# Mutating a minibinder against a Sphingobacterium parallel beta-helix repeat-containing protein

Target sequence: MKRYLKQLIGIAVTALLMYSCADQSKDSYKVLTFTPGQEEAIEEAFLSIKDSTNIVLKAGKYSFDNLSIAQVNHIKIEGEGYDKTIIDFSGQTQGGEGIRVTDVKGLTIGNMTIRDSKGDLLKINNSQDVVISNLHSIWSSADSTSGGYGIYPVLCKNVLVENCYAEGASDAGIYVGQTKGVIVRKCKATKNVAGCEIKIQQMLKFMIMNSMEIQPDF

Starting binder: SDEDYLDLNFNLTEEDLENPTPESVMSAAESLIKAVEKSPKAFSKKQLKELLEIVKELKELAKTDPKYKEKREEYLKELDYYIEVLEKNL

Here is the predicted structure of the unmutated complex.
């Protein structure tokens, strides 16, 4: 019988993540509220964002080249509904990603439509305690030579994707990669080149290996 | 039209990942197979093949590991069904 010492600590309690995110919503957050036409101020807010910041995008259509957040914690980015707050990247001239999040602990994003980037629409890299909810990822054309993944957490820990919709991606509409602890529920992915791809098989494999008799690592 | 709709209700706690039991491992496997049954087109052929290999590994573990002994016959019957579901969709 082959025994493995699992060196990764499985950190994947998505029910606890949801509960923790609710508790974080009780904390003192700085709320920054924007309306359509304030794109320059929004871009500045993203570039200078601090811990415990709540960005609220009121109903309407916004146009950006791209948006990114890195190395901050306890961030919330919310619209007023997938059918009311529309974030359009079709005019971008640089890069390829729509919204990029890197190295964040505690993120909630949703209640909006994001659309028509040249590459991945929402990429969340090397982050933990992430909630993506009531978010639509849309490309107007299913052109396989542009676009990418729609909703794309990767190298993450404790991720919830709930009530999301992905359409028209040139690859997977929803792709959760290399992530420890995930819930995907009440989601739909249609008209994508690669449907929905979730690496939860790797989590089951880890459980099987970790359930084997393990010799001490000396 | 909605056959590629994903309806996954899949929960893995940190305890399940760090201290798995036969029951939690079988429950996780069942959750994945139920998702395949409900929405087979939401899974690529590559994903189904990978999952099939993993379920076959679990079956070998369930045959021999002492922790699976008490309910071994029941577990093996369930795992044979899971393999059948996966093969049917390949």
């Amino acid at each position: 019988m082959k025994r493995y010492l699992k060196q990764l600590i499985g950190i994947a309690v998505t029910a606890l993540l949801m509960y923790s995110c609710a508790d974080q919503s009780k904390d003192s957050y700085k709320v920054l509220t924007f309306t359509p036409g304030q794109e320059e101020a929004i871009e500045e807010a993203f570039l200078s964002i601090k811990d415990s910041t709540n960005i609220v995008l009121k109903a309407g259509k916004y146009s950006f080249d791209n948006l990114s957040i890195a190395q901050v914690n306890h961030i919330k980015i919310e619209g007023e509904g997938y059918d009311k707050t529309i974030i359009d990247f079709s005019g971008q001239t640089q890069g390829g990603e729509g919204i990029r999040v890197t190295d964040v602990k505690g993120l909630t994003i949703g209640n909006m439509t994001i659309r028509d980037s040249k590459g991945d629409l929402l990429k969340i890299n090397n982050s933990q305690d992430v909630v993506i909810s009531n978010l639509h990822s849309i490309w107007s054309s299913a052109d396989s030579t542009s676009g990418g993944y729609g909703i794309y957490p990767v190298l993450c820990k404790n991720v919830l994707v709930e009530n999301c919709y992905a359409e028209g991606a040139s690859d997977a509409g929803i792709y959760v990669g290399q992530t420890k602890g995930v819930i995907v529920r009440k989601c739909k992915a249609t008209k994508n080149v690669a449907g929905c791809e979730i690496k939860i098989q790797q989590m089951l494999k880890f459980m099987i290996m970790n359930s084997m008799e393990i010799q001490p690592d000396f | 039209s909605d056959e590629d709709y994903l309806d996954l209700n899949f929960n893995l706690t940190e305890e399940d990942l760090e201290n798995p039991t036969p029951e939690s491992v079988m429950s996780a496997a069942e959750s994945l197979i139920k998702a395949v049954e409900k929405s087979p087109k939401a899974f690529s052929k590559k994903q189904l093949k990978e999952l099939l290999e993993i379920v076959k590994e679990l079956k070998e573990l369930a045959k021999t590991d002492p922790k699976y002994k008490e309910k071994r016959e029941e577990y093996l019957k369930e795992l044979d069904y899971y393999i059948e579901v996966l093969e049917k969709n390949l």

All structures and binding effects here are computed, and none has been tested experimentally.

## L12D+V25H

In the L12D+V25H variant, the predicted interaction weakens, so the parent sequence stays. Binder Leu12, in a loop, rests against target Met203 and Met207, and binder Val25 in helix 2 also meets Met207. The variant has no reliable pose, plausibly because charged or polar groups suit these methionines poorly.

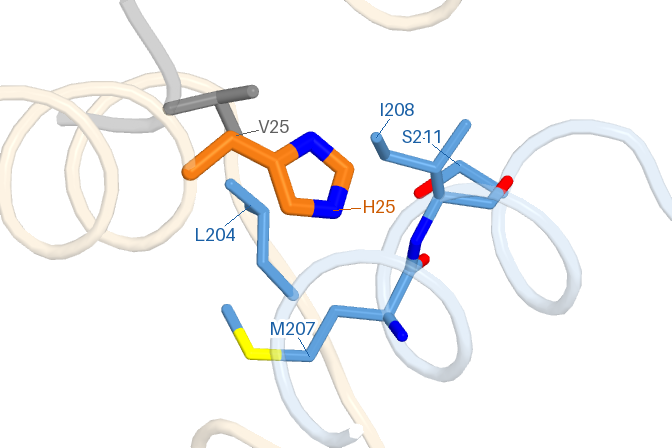
V25H near target Leu204, Met207 and Ile208, with the old side chain gray, the new one orange and target residues blue. Only one of the repeated predictions is pictured each time, with dashes for its possible hydrogen bonds; a bond that most other predictions lack is treated as absent in the text.

## A42R+K67Y

A42R+K67Y seems to hurt modelled binding and is dropped. Binder Ala42 grazes target Cys196, while binder Lys67 hydrogen-bonds to the backbone of target Ser211. The variant cannot be placed confidently; crowding at 42 or losing that bond could be responsible.

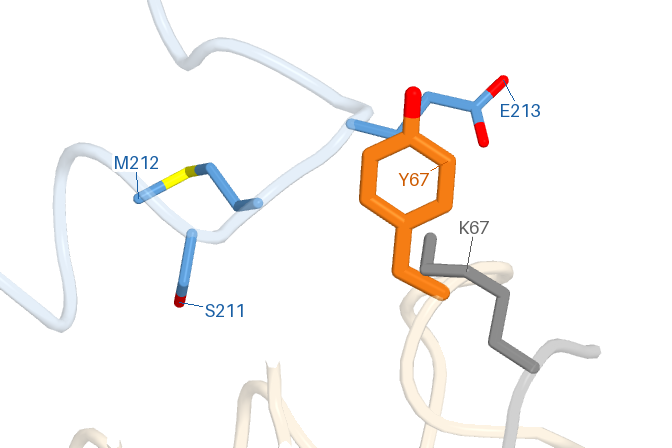
K67Y beside target Ser211, Met212 and Glu213.

## L32F+Y68E

With L32F+Y68E, binding is expected to be disfavoured, and neither mutation is kept. Binder Leu32 in helix 2 sits against target Ile200 and Leu204, and binder Tyr68 only brushes target Ser211. No dependable pose emerges. Phenylalanine is still hydrophobic, so any penalty from it probably reflects shape.

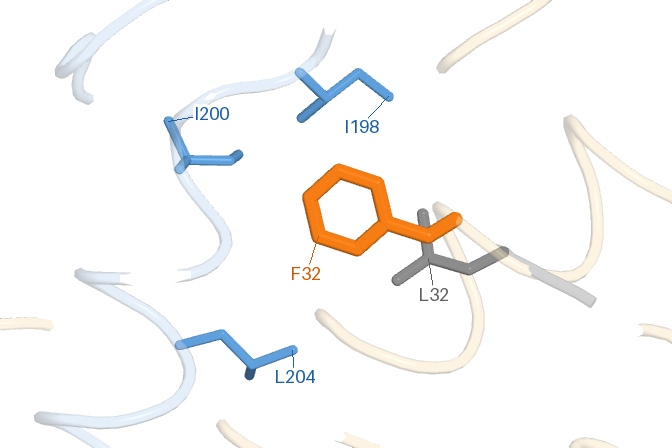
L32F near target Ile198, Ile200 and Leu204.

## Y5F+L32K

Y5F+L32K weakens predicted binding and is discarded. Binder Tyr5 lies against target Lys188, and phenylalanine retains its ring. Lysine at 32, however, would bring charge to target Ile200 and Leu204. That seems the likelier problem, though the new pose is uncertain.

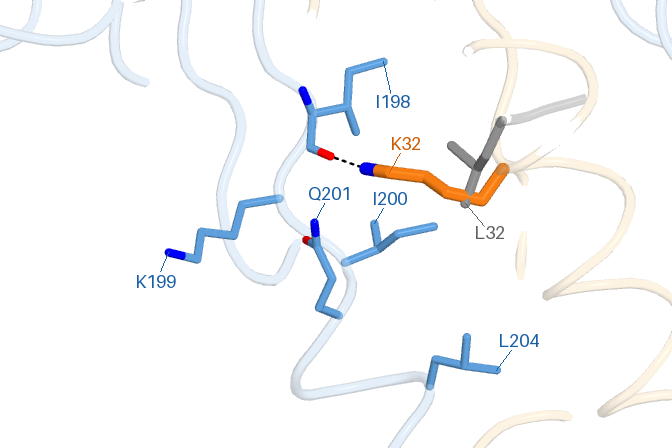
L32K near target Ile200, Gln201 and Leu204.

## N19S+V25S

In the N19S+V25S variant, the computed interaction is weaker, so the parent sequence stands. Binder Asn19 hardly reaches target Asn210, whereas binder Val25 gives target Met207 a nonpolar partner. Small, polar serine may be a poor substitute for valine, but there is no trustworthy pose to check.

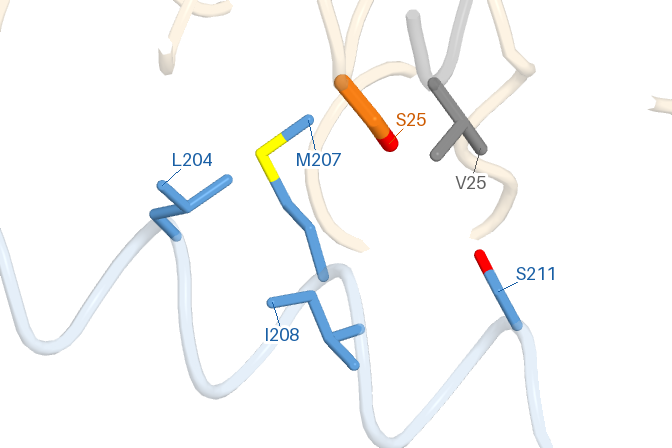
V25S alongside target Leu204, Met207 and Ile208.

## L6R+E14K

L6R+E14K appears to harm predicted binding and is rejected. Leu6 on the binder strand contacts target Cys196, while binder Glu14 has no steady partner. The variant's placement is unresolved; arginine may be too long and polar to replace that leucine.

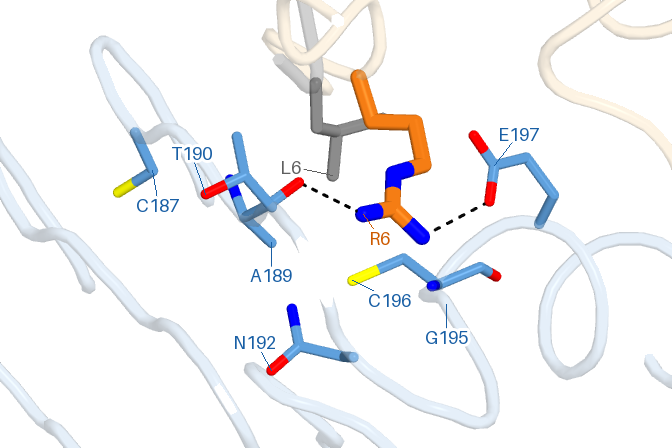
L6R near target Cys187, Ala189 and Cys196.

## E14V+D16Y

Under E14V+D16Y, the modelled interaction is disfavoured, and the parent sequence remains. In binder helix 1, Glu14 has no consistent contact and Asp16 just skims target Met207. The variant lacks a convincing pose, and these sparse contacts do not explain why.

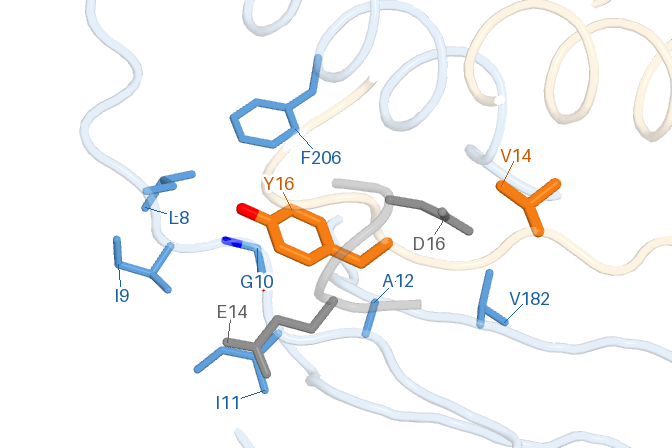
E14V+D16Y laid onto the parent's pose, with target residues including Val182 and Phe206.

## A42G+Q47S

A42G+Q47S strengthens predicted binding and becomes the parent sequence. Binder Gln47 leans on target Glu197 and hydrogen-bonds to the Ile198 backbone; Ser47 instead bonds to Glu197. Binder Gly42 only brushes target residues 196–198. Elsewhere, binder Phe10 gains contact with target Val182, and binder Glu14 forms a salt bridge with target Lys180. Smaller side chains may let the binder settle better, though neither mutation is tested alone.

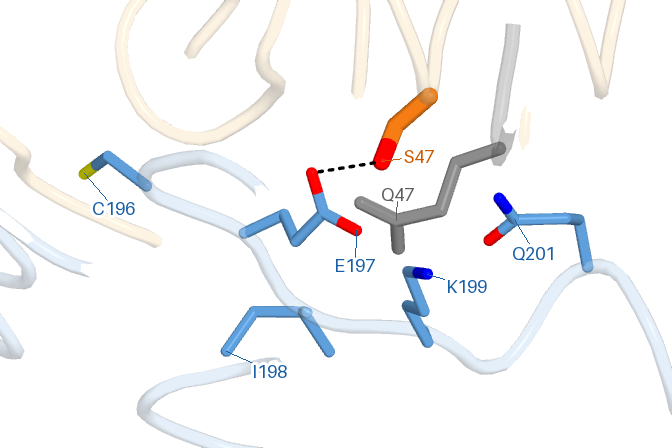
Q47S beside target Glu197, Ile198 and Gln201.

## D4N+I54S

In the D4N+I54S variant, predicted binding falls, so both mutations are dropped. Binder Asp4 touches target Lys188, and binder Ile54 in helix 3 spans target Gln201, Leu204 and Lys205. Serine would probably give up much of that packing, although no reliable pose is available and D4N may contribute.

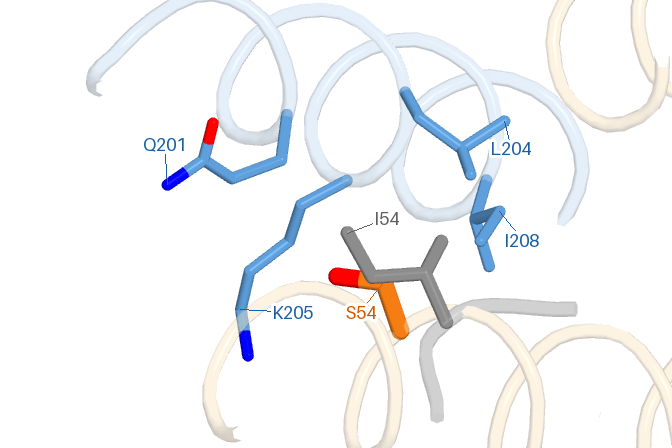
I54S facing target Gln201, Leu204 and Lys205.

## D4I+Y68H

D4I+Y68H seems to matter little for computed binding and is not adopted. In a shifted pose, binder residue 4 trades contact with target Lys188 for a backbone hydrogen bond to Ala189, and residue 68 loses its faint touch on target Ser211. Binder Leu12 gains a backbone bond to target Thr179, while binder Leu8 loses packing against target Val184. Gains and losses may cancel.

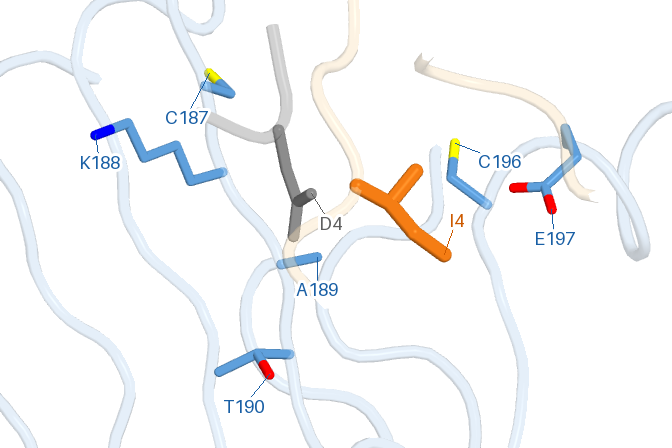
D4I near target Lys188, Ala189 and Thr190.

## L51M+L58K

With L51M+L58K, binding is predicted to be strongly disfavoured, and the parent sequence stays. In binder helix 3, Leu51 meets target Gln201 and Leu58 meets target Ile208. The variant cannot be positioned with confidence. Placing charge against that isoleucine looks more damaging than the conservative methionine swap, but the two are not separated.

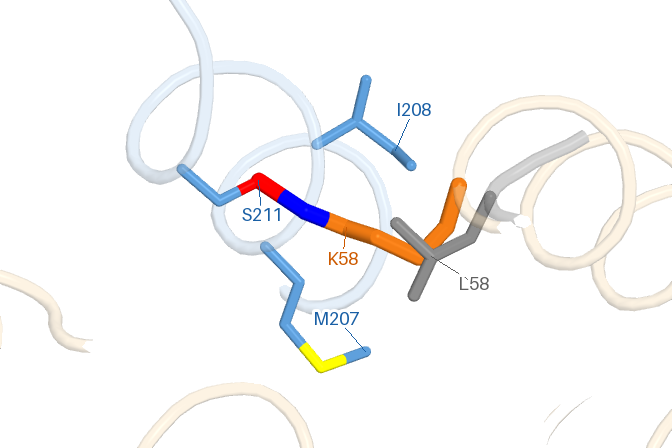
L58K near target Met207, Ile208 and Ser211.

## E3W+E57L

E3W+E57L strengthens modelled binding and is carried forward. Binder Glu3 has no stable contact, whereas Trp3 lies across target Cys187, Lys188 and Ala189. Binder residue 57 exchanges a salt bridge with target Lys205 for packing against Ile208 and Met212. The pose shifts, adding a backbone bond from binder Leu12 to target Thr179 and breaking binder Glu14's salt bridge. The extra nonpolar contact plausibly outweighs the lost charge pairs.

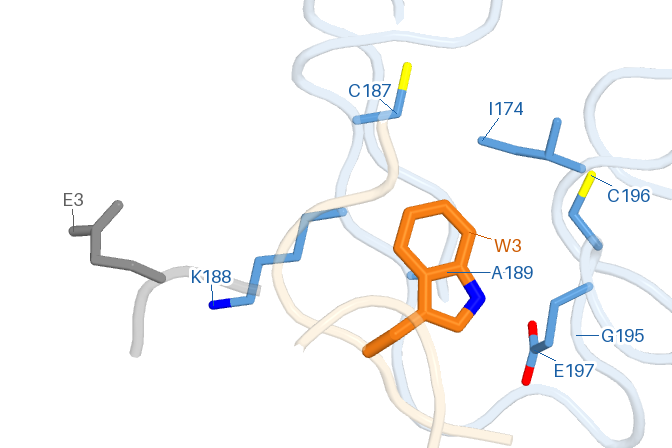
E3W near target Cys187, Lys188 and Ala189, with the old binder laid onto the new pose.

## D7E+T13S

In the D7E+T13S variant, the predicted interaction strengthens, giving a new parent sequence. Binder Asp7 scarcely reaches target Val184 and Arg185, but Glu7 rests against Arg185. Shrinking binder Thr13 to serine loosens its contact with target Lys180, which binder Asn11 picks up. Glutamate's longer reach toward a positive residue may help.

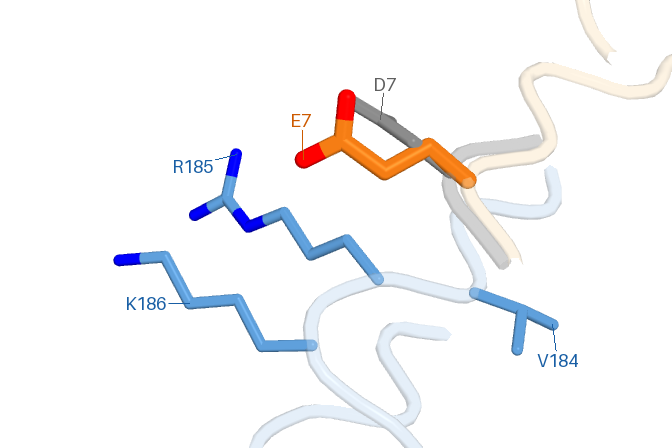
D7E beside target Val184, Arg185 and Lys186.

## L17F+V25I

L17F+V25I seems to hurt predicted binding and is not kept. Binder Leu17 contacts target Met203 and Met207; Phe17 adds target Lys180, Phe206 and Phe218, plus a bond from its backbone to Asn210. Binder Ile25 keeps target Met207 and adds Ile208. However, the pose shifts and contacts near the binder's N-terminus rearrange, so the added bulk may compromise the overall fit.

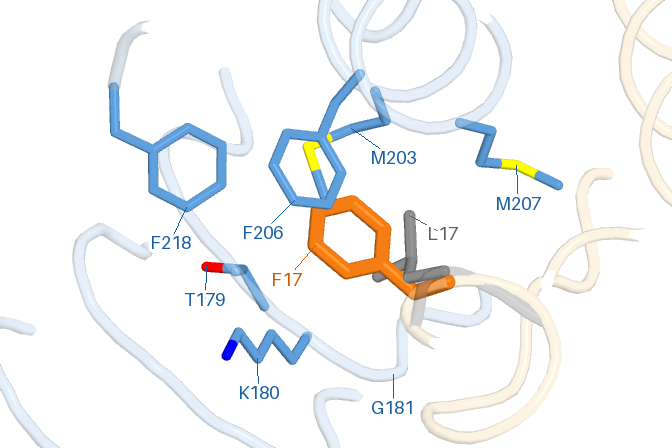
L17F among target Met203, Phe206, Met207 and Phe218, with the old binder laid onto the new pose.

## L8V+L12M

Under L8V+L12M, the computed interaction is much more favourable, and this variant becomes the parent sequence. Binder Val8 keeps leucine's backbone bond to target Val184 and its contact with Ile200, and now also nestles against Val184. Binder Met12 preserves the backbone bond to target Thr179 and contacts with Met203 and Met207. Binder Leu17 and Ala28 gain target Phe206 and Met207, respectively. Valine's preference for strands and methionine's flexibility could both contribute.

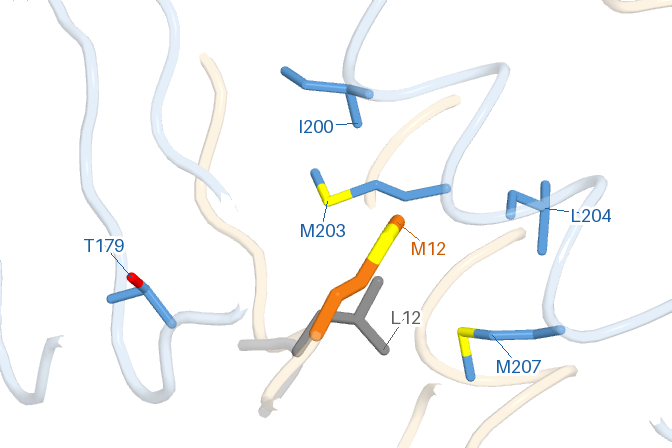
L12M near target Thr179, Met203 and Met207.

## D4N+M12W

D4N+M12W greatly weakens predicted binding and is discarded. Binder Asn4 loses aspartate's backbone bond to target Ala189. Binder Trp12 keeps target Thr179 and Met203, adds a backbone bond to Lys180, and trades Met207 for Ile200 and Leu204. Binder Phe10 also loses target Met203, suggesting that the large ring disrupts neighbouring packing, though either mutation could be costly.

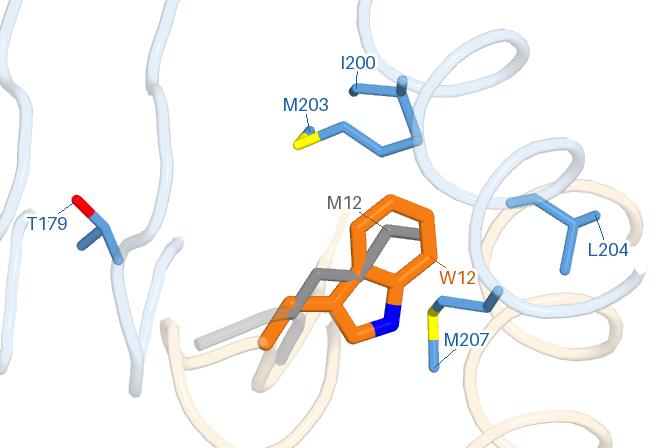
M12W among target Ile200, Met203, Leu204 and Met207.

## N11I+L61W

In the N11I+L61W variant, the modelled interaction is far weaker, so the parent sequence is retained. Binder Asn11 contacts target Lys180 and hydrogen-bonds to the Gly181 backbone; isoleucine, with no polar side-chain group, meets target Ile183 instead. Binder Trp61 keeps target Ser211 and Met212 but loses Ile208. The pose shifts and binder Val8 loses its backbone bond to target Val184, so disturbed strand pairing is a plausible cause.

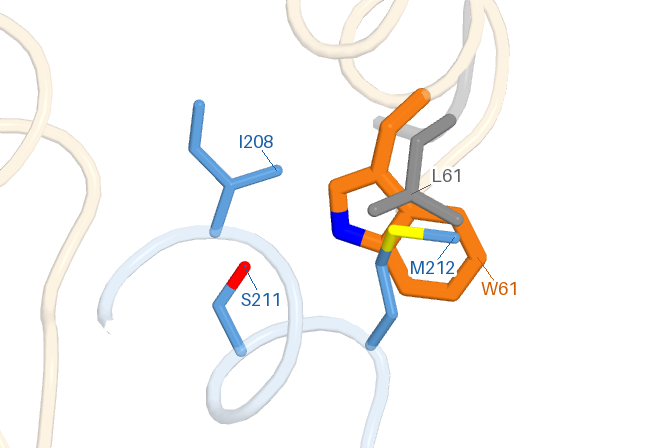
L61W beside target Ile208, Ser211 and Met212.

## E3W+D7E+L8V+L12M+T13S+A42G+Q47S+E57L

The best design carries these eight mutations and is predicted to bind far better than the start, with a confidently modelled interface.

Final sequence: SDWDYLEVNFNMSEEDLENPTPESVMSAAESLIKAVEKSPKGFSKKSLKELLEIVKLLKELAKTDPKYKEKREEYLKELDYYIEVLEKNL

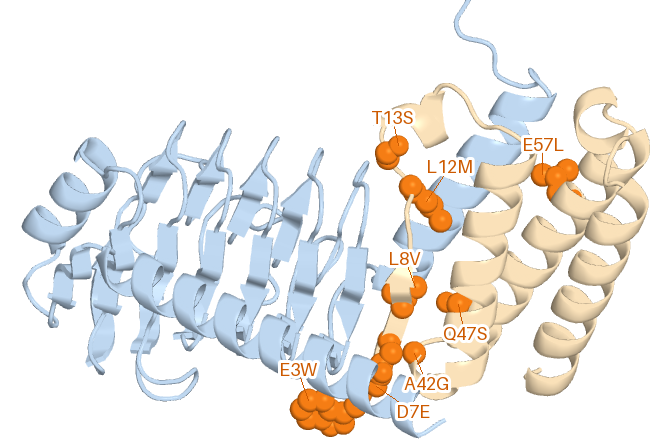
The final complex, with the target pale blue, the binder pale orange and side chains that differ from the start as orange spheres.

## What this target wants from a binder

The predictions favour backbone pairing, with binder residues 4, 8, 10 and 12 bonded to target Ala189, Val184, Val182 and Thr179. Along this stretch, the favoured binder has aromatic Trp3, nonpolar Leu6 and Phe10, acidic Glu7, compact Val8, hydrogen-bonding Asn11 and flexible Met12.

They also favour moderately sized hydrophobic side chains along the target helix. Binder Met12, Leu17 and Val25 surround target Met207; binder Leu32 and Ile54 cover target Leu204; and binder Leu57, Leu58 and Leu61 meet target Ile208. Near target Glu197, the small binder pair Gly42 and Ser47 is preferred.

The predictions argue against polar or charged replacements at binder positions 6, 12, 25, 32, 54 and 58, and against bulky aromatics at 12, 17, 32 and 61, even where they add contacts. Because every mutation comes paired with another, these single-position preferences remain inferences.